# Mutations in a minibinder against bacteriophage Gp15

The binder covered a largely helical surface of the Gp15 protein from a Lactococcus bacteriophage, where exposed hydrophobic side chains lay among acidic ones and beside short loops. The 65-residue minibinder met this surface mainly through its third helix, with a small contribution from its first. All structures and effects on binding described here were computed, and none was measured in an experiment.

Target sequence: MFKLNDKLREQISHEGKEYPVDLSFDNVLDVLDVWNDGSFEPEEKLIASCSLLFGEDILRLVPIDDLIVLFEQIKEEIFSEYEPVETYDLLGNPMKKKSVKADFSLSFDAEYIFTSFVQCYGINLQKELGKLHWDEFRMLLRDLPPEAKLNKVREIRNWKPDKNSTAEEIENMHELQEIYALPEEEGGSE

Starting binder sequence: MVTFEEMYLFAEELFKDKGLSKEETVKEMKERFGESLSDEEIKEFLRKFFVAFLIKERRKEKRKR

Co-folded model of the target and the binder:
Amino acid sequence: MFKLNDKLREQISHEGKEYPVDLSFDNVLDVLDVWNDGSFEPEEKLIASCSLLFGEDILRLVPIDDLIVLFEQIKEEIFSEYEPVETYDLLGNPMKKKSVKADFSLSFDAEYIFTSFVQCYGINLQKELGKLHWDEFRMLLRDLPPEAKLNKVREIRNWKPDKNSTAEEIENMHELQEIYALPEEEGGSE
Amino acid sequence: MVTFEEMYLFAEELFKDKGLSKEETVKEMKERFGESLSDEEIKEFLRKFFVAFLIKERRKEKRKR
């Protein structure tokens, strides 16, 4: 629950001590990249994520079995509303939630997200590395207006003809859909 | 008594500074700490160390301009 009079998370508590956590948007994107990287085993994804979030202290703080406890404190904040990549139980089994088919990607659509932030907010995300909190980034991304480049691309991807659509309109929209198609597991042709 | 700091500094010396392989680093860590810690305790520490080191190096590469 977001409150204007609450500070955004900069720390977690573990066994009575406070530890800083790096929830800048770009560090969280690095965490998401780890979870999407098939070369990491589940335990390695957890170690890597905690190393990014909590820094070098992770080696000193906890045994591997306790890393799940640390990560659970912030997991919802990291993975909320933008398709969780994968989550794992204590046995390392994936608990991947199959989301509604996403109509944009933080990685594939990064250029459209960047320009949308410039266009709509006057925010240069390159100047915000290490500064803009993940929660701030998510709220601004969610509330991009319909005229934002990202949202125009999403509209093209979701467009479907109706009985009033002309053959010319259908052809033009299919050409745009080919230009803006997301990659699919099977080759991303649309 | 063996501390995490002592293990960390030695692992960093072996792997980063001397450029030993992971297998060579495991061997040297076992020789240095094997009387104080079990093989599994040393391997668990090194599993964390190697992953954390990889991530730290990837981050450095991404942040260069």

Each mutant was built on, and compared with, the best design so far, called the incumbent. Mutations always refer to the binder.

## E44D/A52S

Binder Glu44 packed against target Ile64 and hydrogen-bonded to its backbone, while binder Ala52 grazed target Ser51. Predicted affinity fell. Ser52 hydrogen-bonded to target Glu56, but the shorter Asp44 held no steady contact, and binder Lys48 lost its links to target Leu59 and Val62. These losses may have outweighed the new bond.

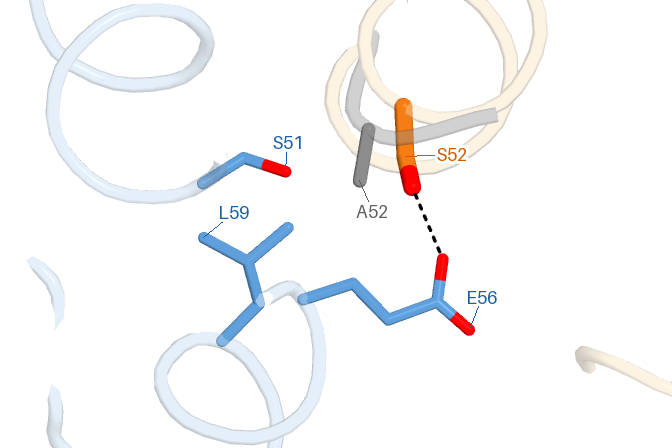
A52S beside target Ser51, Glu56 and Leu59, with the old side chain gray, the new one orange and target residues blue. Each close-up shows one of several predicted models, with close polar atoms joined by dashes; the description keeps to bonds found in a majority of the models.

## R58K

Binder Arg58 formed a salt bridge with target Asp37 and lay against target Phe40. The calculation disfavored lysine, which only brushed both partners. Positive charge alone was apparently insufficient: arginine's flat guanidinium group can pair with a carboxylate while resting on an aromatic ring.

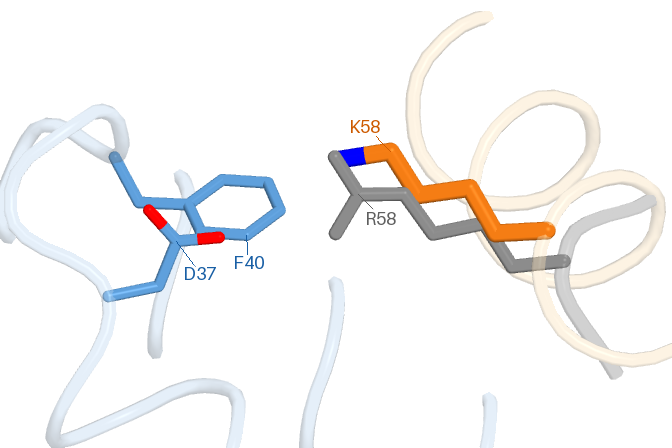
R58K with target Asp37 and Phe40.

## F4L/R59L

Phe4, in the binder's first helix, touched target Leu59 and Arg60, and binder Arg59 touched target Leu52. Predicted affinity decreased. The new leucine at 59 kept its partner, but Leu4 exchanged target Leu59 for Pro63. Binder Glu44 also left target Ile64 and approached the like-charged target Glu43, a possible penalty that could not be assigned to either mutation.

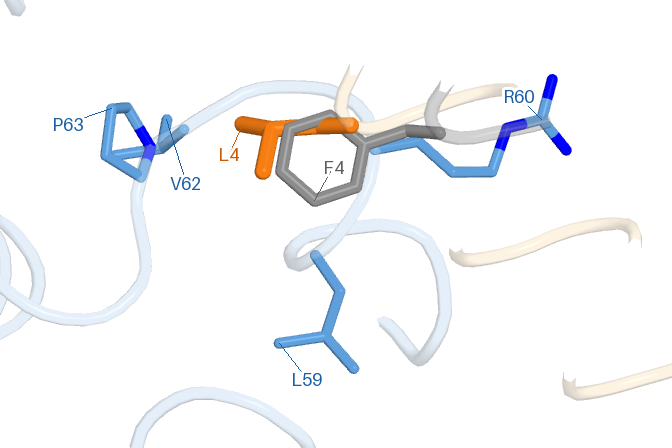
F4L near target Leu59, Arg60 and Pro63.

## R58L

Leucine replaced the binder arginine that spanned target Asp37 and Phe40, and the result was a predicted loss. Leu58, uncharged and shorter, engaged neither steadily. A new salt bridge from binder Arg59 to target Asp30 apparently did not compensate.

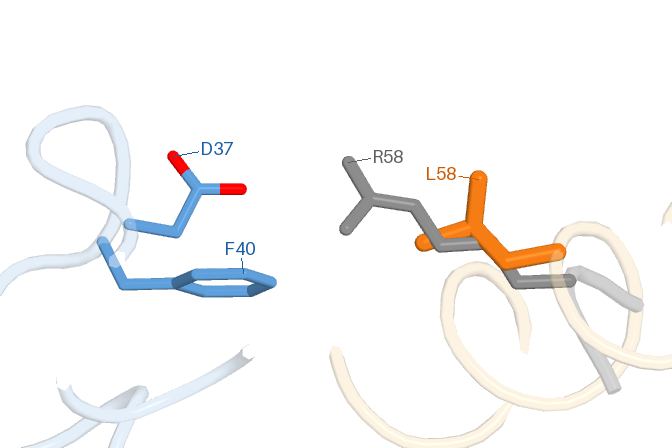
R58L with target Asp37 and Phe40.

## E44S/I55L

Binder Glu44 contacted target Ile64, and binder Ile55 rested on target Ala48 and Leu52. Predicted affinity fell sharply. The mutant could not be placed reliably on the target, so no contacts explained the result. Leucine's different branching may have fitted poorly, although the serine could also have contributed.

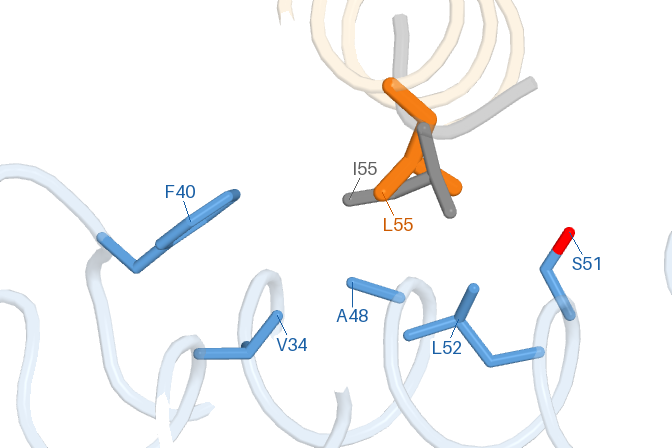
I55L near target Phe40, Ala48 and Leu52.

## K48Y/V51D

Binder Lys48 lay along target Ile47, Leu59 and Ile64 and hydrogen-bonded to the backbone of Val62. Binder Val51 sat against target Glu44, Ile47 and Ala48. The calculation strongly disfavored the pair and yielded no dependable binding mode. Plausibly, tyrosine was too bulky, or aspartate was costly to bury beside a target glutamate.

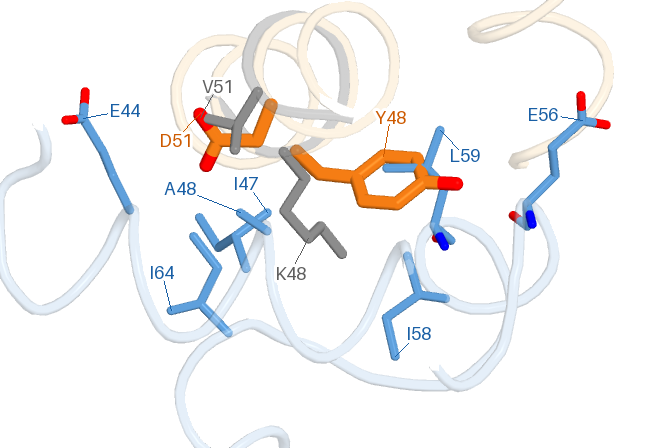
K48Y/V51D laid onto the earlier design's pose, near target Glu44, Ile47, Leu59 and Ile64.

## K48A/V51A

The same two binder residues, which flanked target Ile47, were shortened to alanine. A large predicted loss followed, again with an uncertain placement. Because alanine adds neither bulk nor charge, the result suggested that at least one original side chain supplied important contacts.

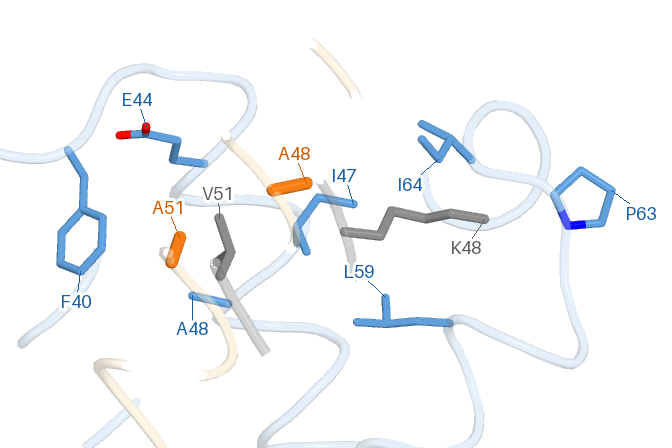
K48A/V51A near target Ile47, Ala48, Leu59 and Ile64.

## F4Y/K56R

Binder Phe4 rested on target Leu59 and Arg60, and binder Lys56 paired with target Glu56. Predicted affinity rose, and this mutant became the incumbent. Tyr4 retained only target Arg60. Arg56 kept the salt bridge and also packed against target Glu56, as did binder Ala52. Closer enclosure of that glutamate may have helped, though neither mutation was tested alone.

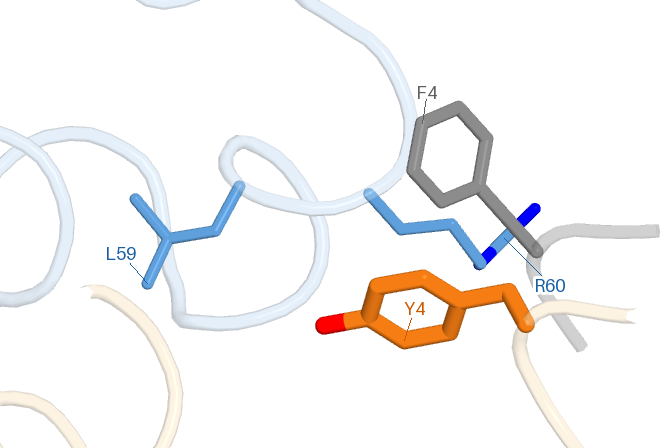
F4Y beside target Leu59 and Arg60.

## L54K/E57Q

Binder Leu54 touched target Phe40, whereas binder Glu57 had no lasting partner. The pair brought a predicted gain and was carried forward. Lys54 preserved the packing and hydrogen-bonded to both the side chain and backbone of target Ser39, while binder Ile55 now reached target Phe40. Gln57 made no steady contact, but removing a negative charge near an acidic surface could also have helped.

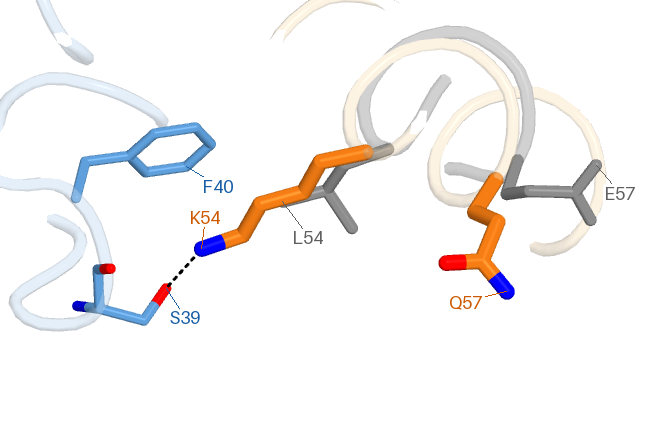
L54K/E57Q with target Ser39 and Phe40.

## R47H/R58K

Binder Arg47 and Arg58 formed salt bridges with target Glu43 and Asp37, respectively. Predicted affinity decreased steeply. His47 traded its bridge for packing on target Glu44, Ile47 and Ile64, while Lys58 kept its bridge but lost target Phe40. R58K had already been disfavored alone and probably contributed, but the contacts did not explain the size of the drop.

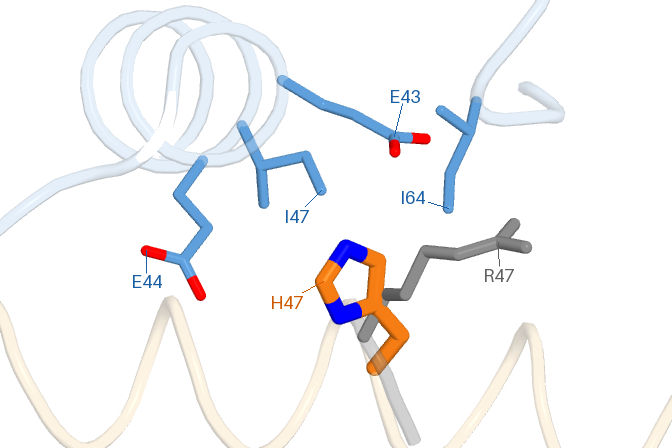
R47H among target Glu43, Glu44, Ile47 and Ile64.

## I55V

Binder Ile55 now touched target Phe40, Ala48 and Leu52. With valine, predicted affinity was essentially unchanged, and the incumbent stayed. Val55 gave up target Phe40 but held the other two, suggesting that a smaller β-branched side chain sufficed.

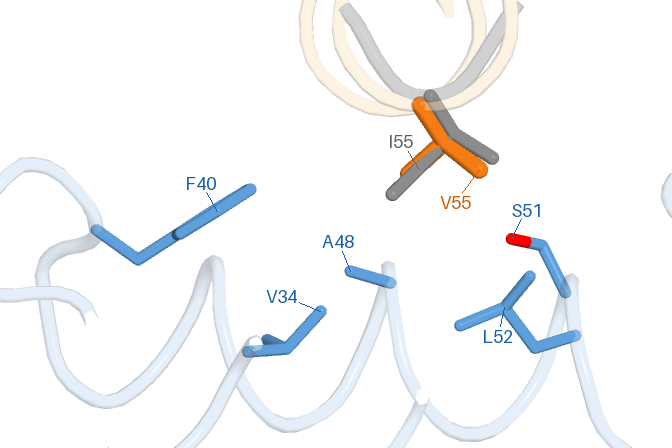
I55V near target Phe40, Ala48 and Leu52.

## A52R/K54I

Binder Ala52 rested against target Glu56, and binder Lys54 engaged target Ser39 and Phe40. This mutant was disfavored by the calculation. Arg52 added a salt bridge to target Glu56, but Ile54 kept only the packing on target Phe40. Losing the hydrogen bonds to target Ser39 was a plausible cause, though the arginine's share remained unknown.

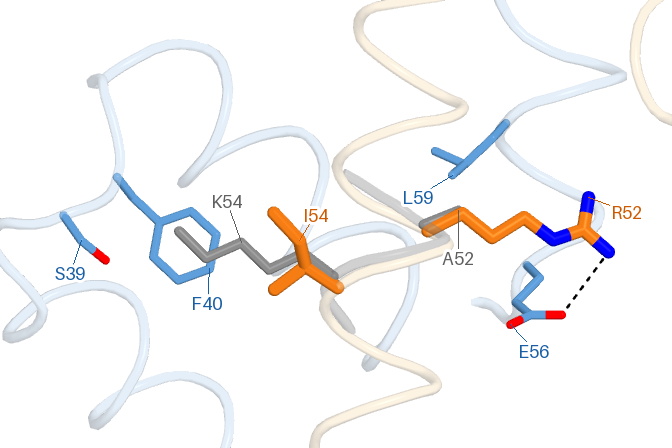
A52R/K54I with target Ser39, Phe40 and Glu56.

## K54R

Arginine replaced the binder lysine that reached target Ser39 and Phe40. Predicted affinity held about level, so lysine was retained. Arg54 preserved those contacts and added a salt bridge to target Glu44. Either long hydrogen-bond donor seemed adequate, with little to gain from the extra ion pair.

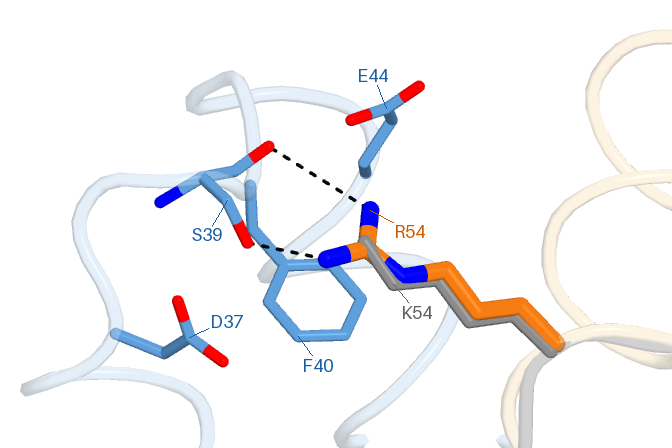
K54R near target Ser39, Phe40 and Glu44.

## R47L

Binder Arg47 was paired with target Glu43. Predicted affinity increased with leucine, which entered the incumbent. Leu47 packed on target Glu43 and Ile47, binder Lys48 regained target Ile47, and binder Glu44 recovered its hydrogen bond to the backbone of target Ile64. Covering this hydrophobic patch with an aliphatic side chain was probably worth more than the salt bridge.

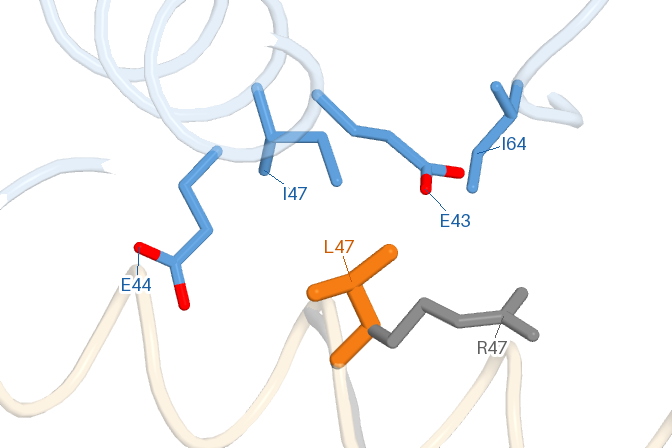
R47L near target Glu43, Ile47 and Ile64.

## K48L/R58S

Binder Lys48 packed on target Ile47, Leu59 and Ile64 and hydrogen-bonded to the backbones of Leu59 and Val62, while binder Arg58 held target Asp37 and Phe40. The predicted loss was large. Leu48 kept only target Ile47, and Ser58 had no stable partner. Both sites probably suffered, since leucine lacks lysine's hydrogen-bonding tip and serine lacks arginine's reach.

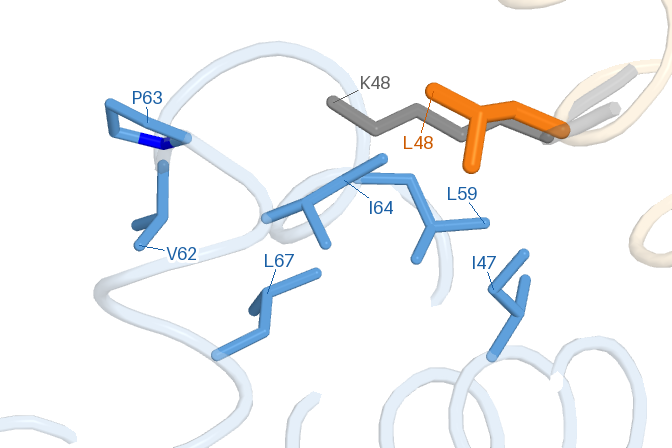
K48L among target Ile47, Leu59, Val62 and Ile64.

## E44V

Binder Glu44 again packed on target Ile64 and bonded to its backbone. Valine made no appreciable difference to predicted affinity and was not adopted. It kept the packing without the hydrogen bond, which therefore appeared dispensable.

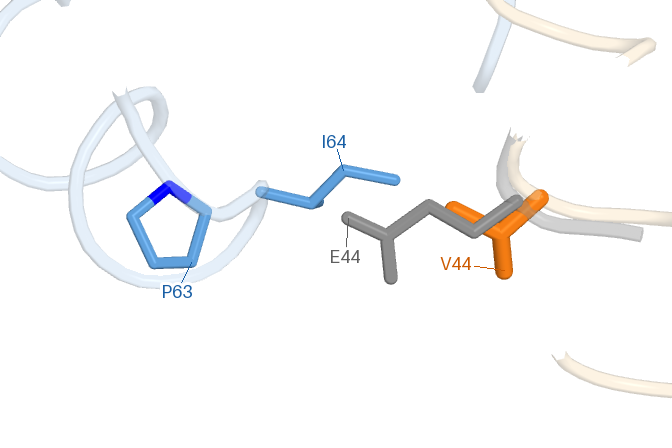
E44V beside target Pro63 and Ile64.

## V51P/A52R

Binder Val51 sat on target Glu44, Ile47 and Ala48, and binder Ala52 on target Glu56. Predicted affinity fell markedly. Yet Pro51 kept valine's partners and added target Phe40, while Arg52 formed a salt bridge with target Glu56 and touched target Leu59. These contacts did not account for the loss. Proline may have strained the helix, although A52R had also appeared in an earlier disfavored mutant.

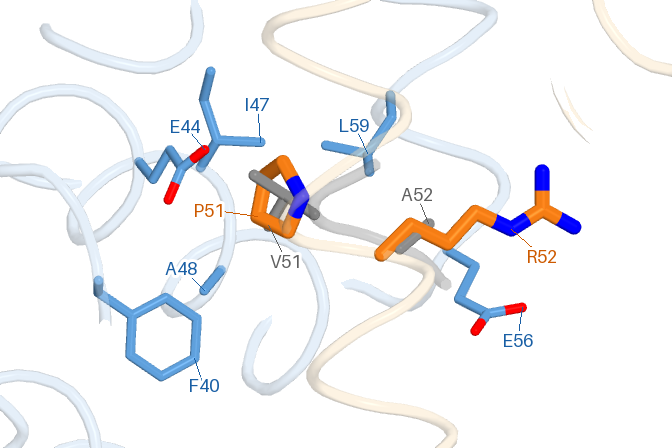
V51P/A52R near target Ile47, Ala48, Glu56 and Leu59.

## R58E

Glutamate reversed the charge of binder Arg58, the partner of target Asp37 and Phe40. The calculation disfavored the change. Glu58 lost the packing and placed its carboxylate near target Asp37, probably turning attraction into repulsion.

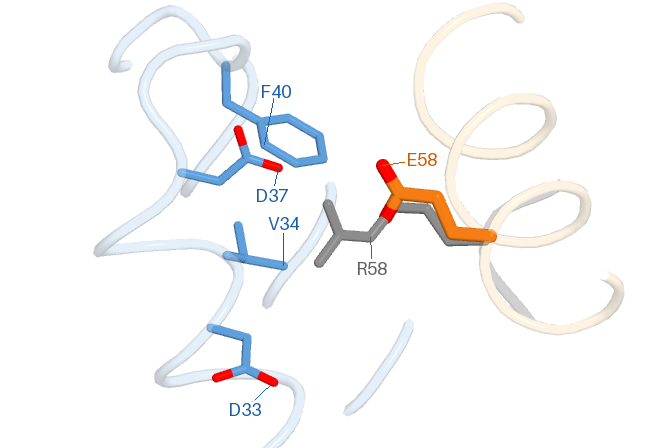
R58E near target Asp33, Asp37 and Phe40.

## The resulting design

The best design was the incumbent established by R47L, carrying F4Y/R47L/L54K/K56R/E57Q. Its predicted affinity was far above that of the starting binder, and its interface was modelled with confidence.

Final binder sequence: MVTYEEMYLFAEELFKDKGLSKEETVKEMKERFGESLSDEEIKEFLLKFFVAFKIRQRRKEKRKR

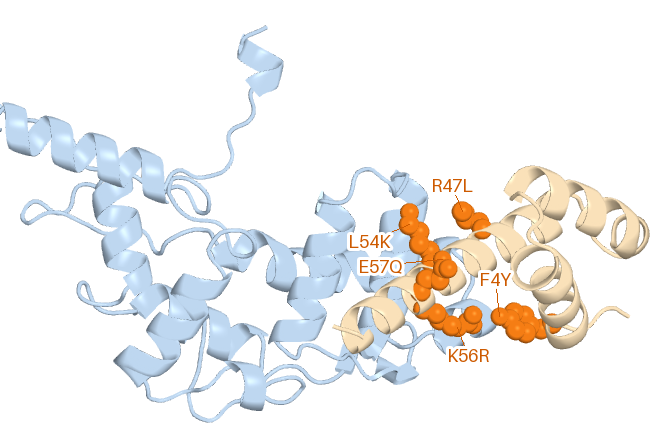
The final complex, with the target pale blue, the binder pale orange and side chains that differ from the start as orange spheres.

## What the predictions favored

The predictions favored a helix that laid aliphatic side chains over target Ile47, Ala48 and Leu52: leucine at binder position 47, valine at 51, and isoleucine or valine at 55. Binder Lys48 combined hydrophobic packing with hydrogen bonds to the backbones of target Leu59 and Val62. Every mutant altering position 48 or 51 suffered a large predicted loss, although each carried two mutations.

Around this core, the calculation preferred long basic side chains. The clearest case was binder Arg58, against target Asp37 and Phe40, where lysine, leucine and glutamate were each disfavored alone. Binder position 54 accepted lysine or arginine to reach target Ser39. Binder Arg56 paired with target Glu56, and Tyr4 touched target Arg60, but these were favored only as a pair. Binder position 44 tolerated glutamate or valine against target Ile64, and the salt bridge from binder Lys62 to target Asp30 went untested.

The predictions argued against shortening the side chains at binder positions 48 and 58, putting acid or proline at 51, and facing target Asp37 with a negative charge. Added salt bridges did not reliably raise predicted affinity, and at binder position 47 hydrophobic packing was favored over one.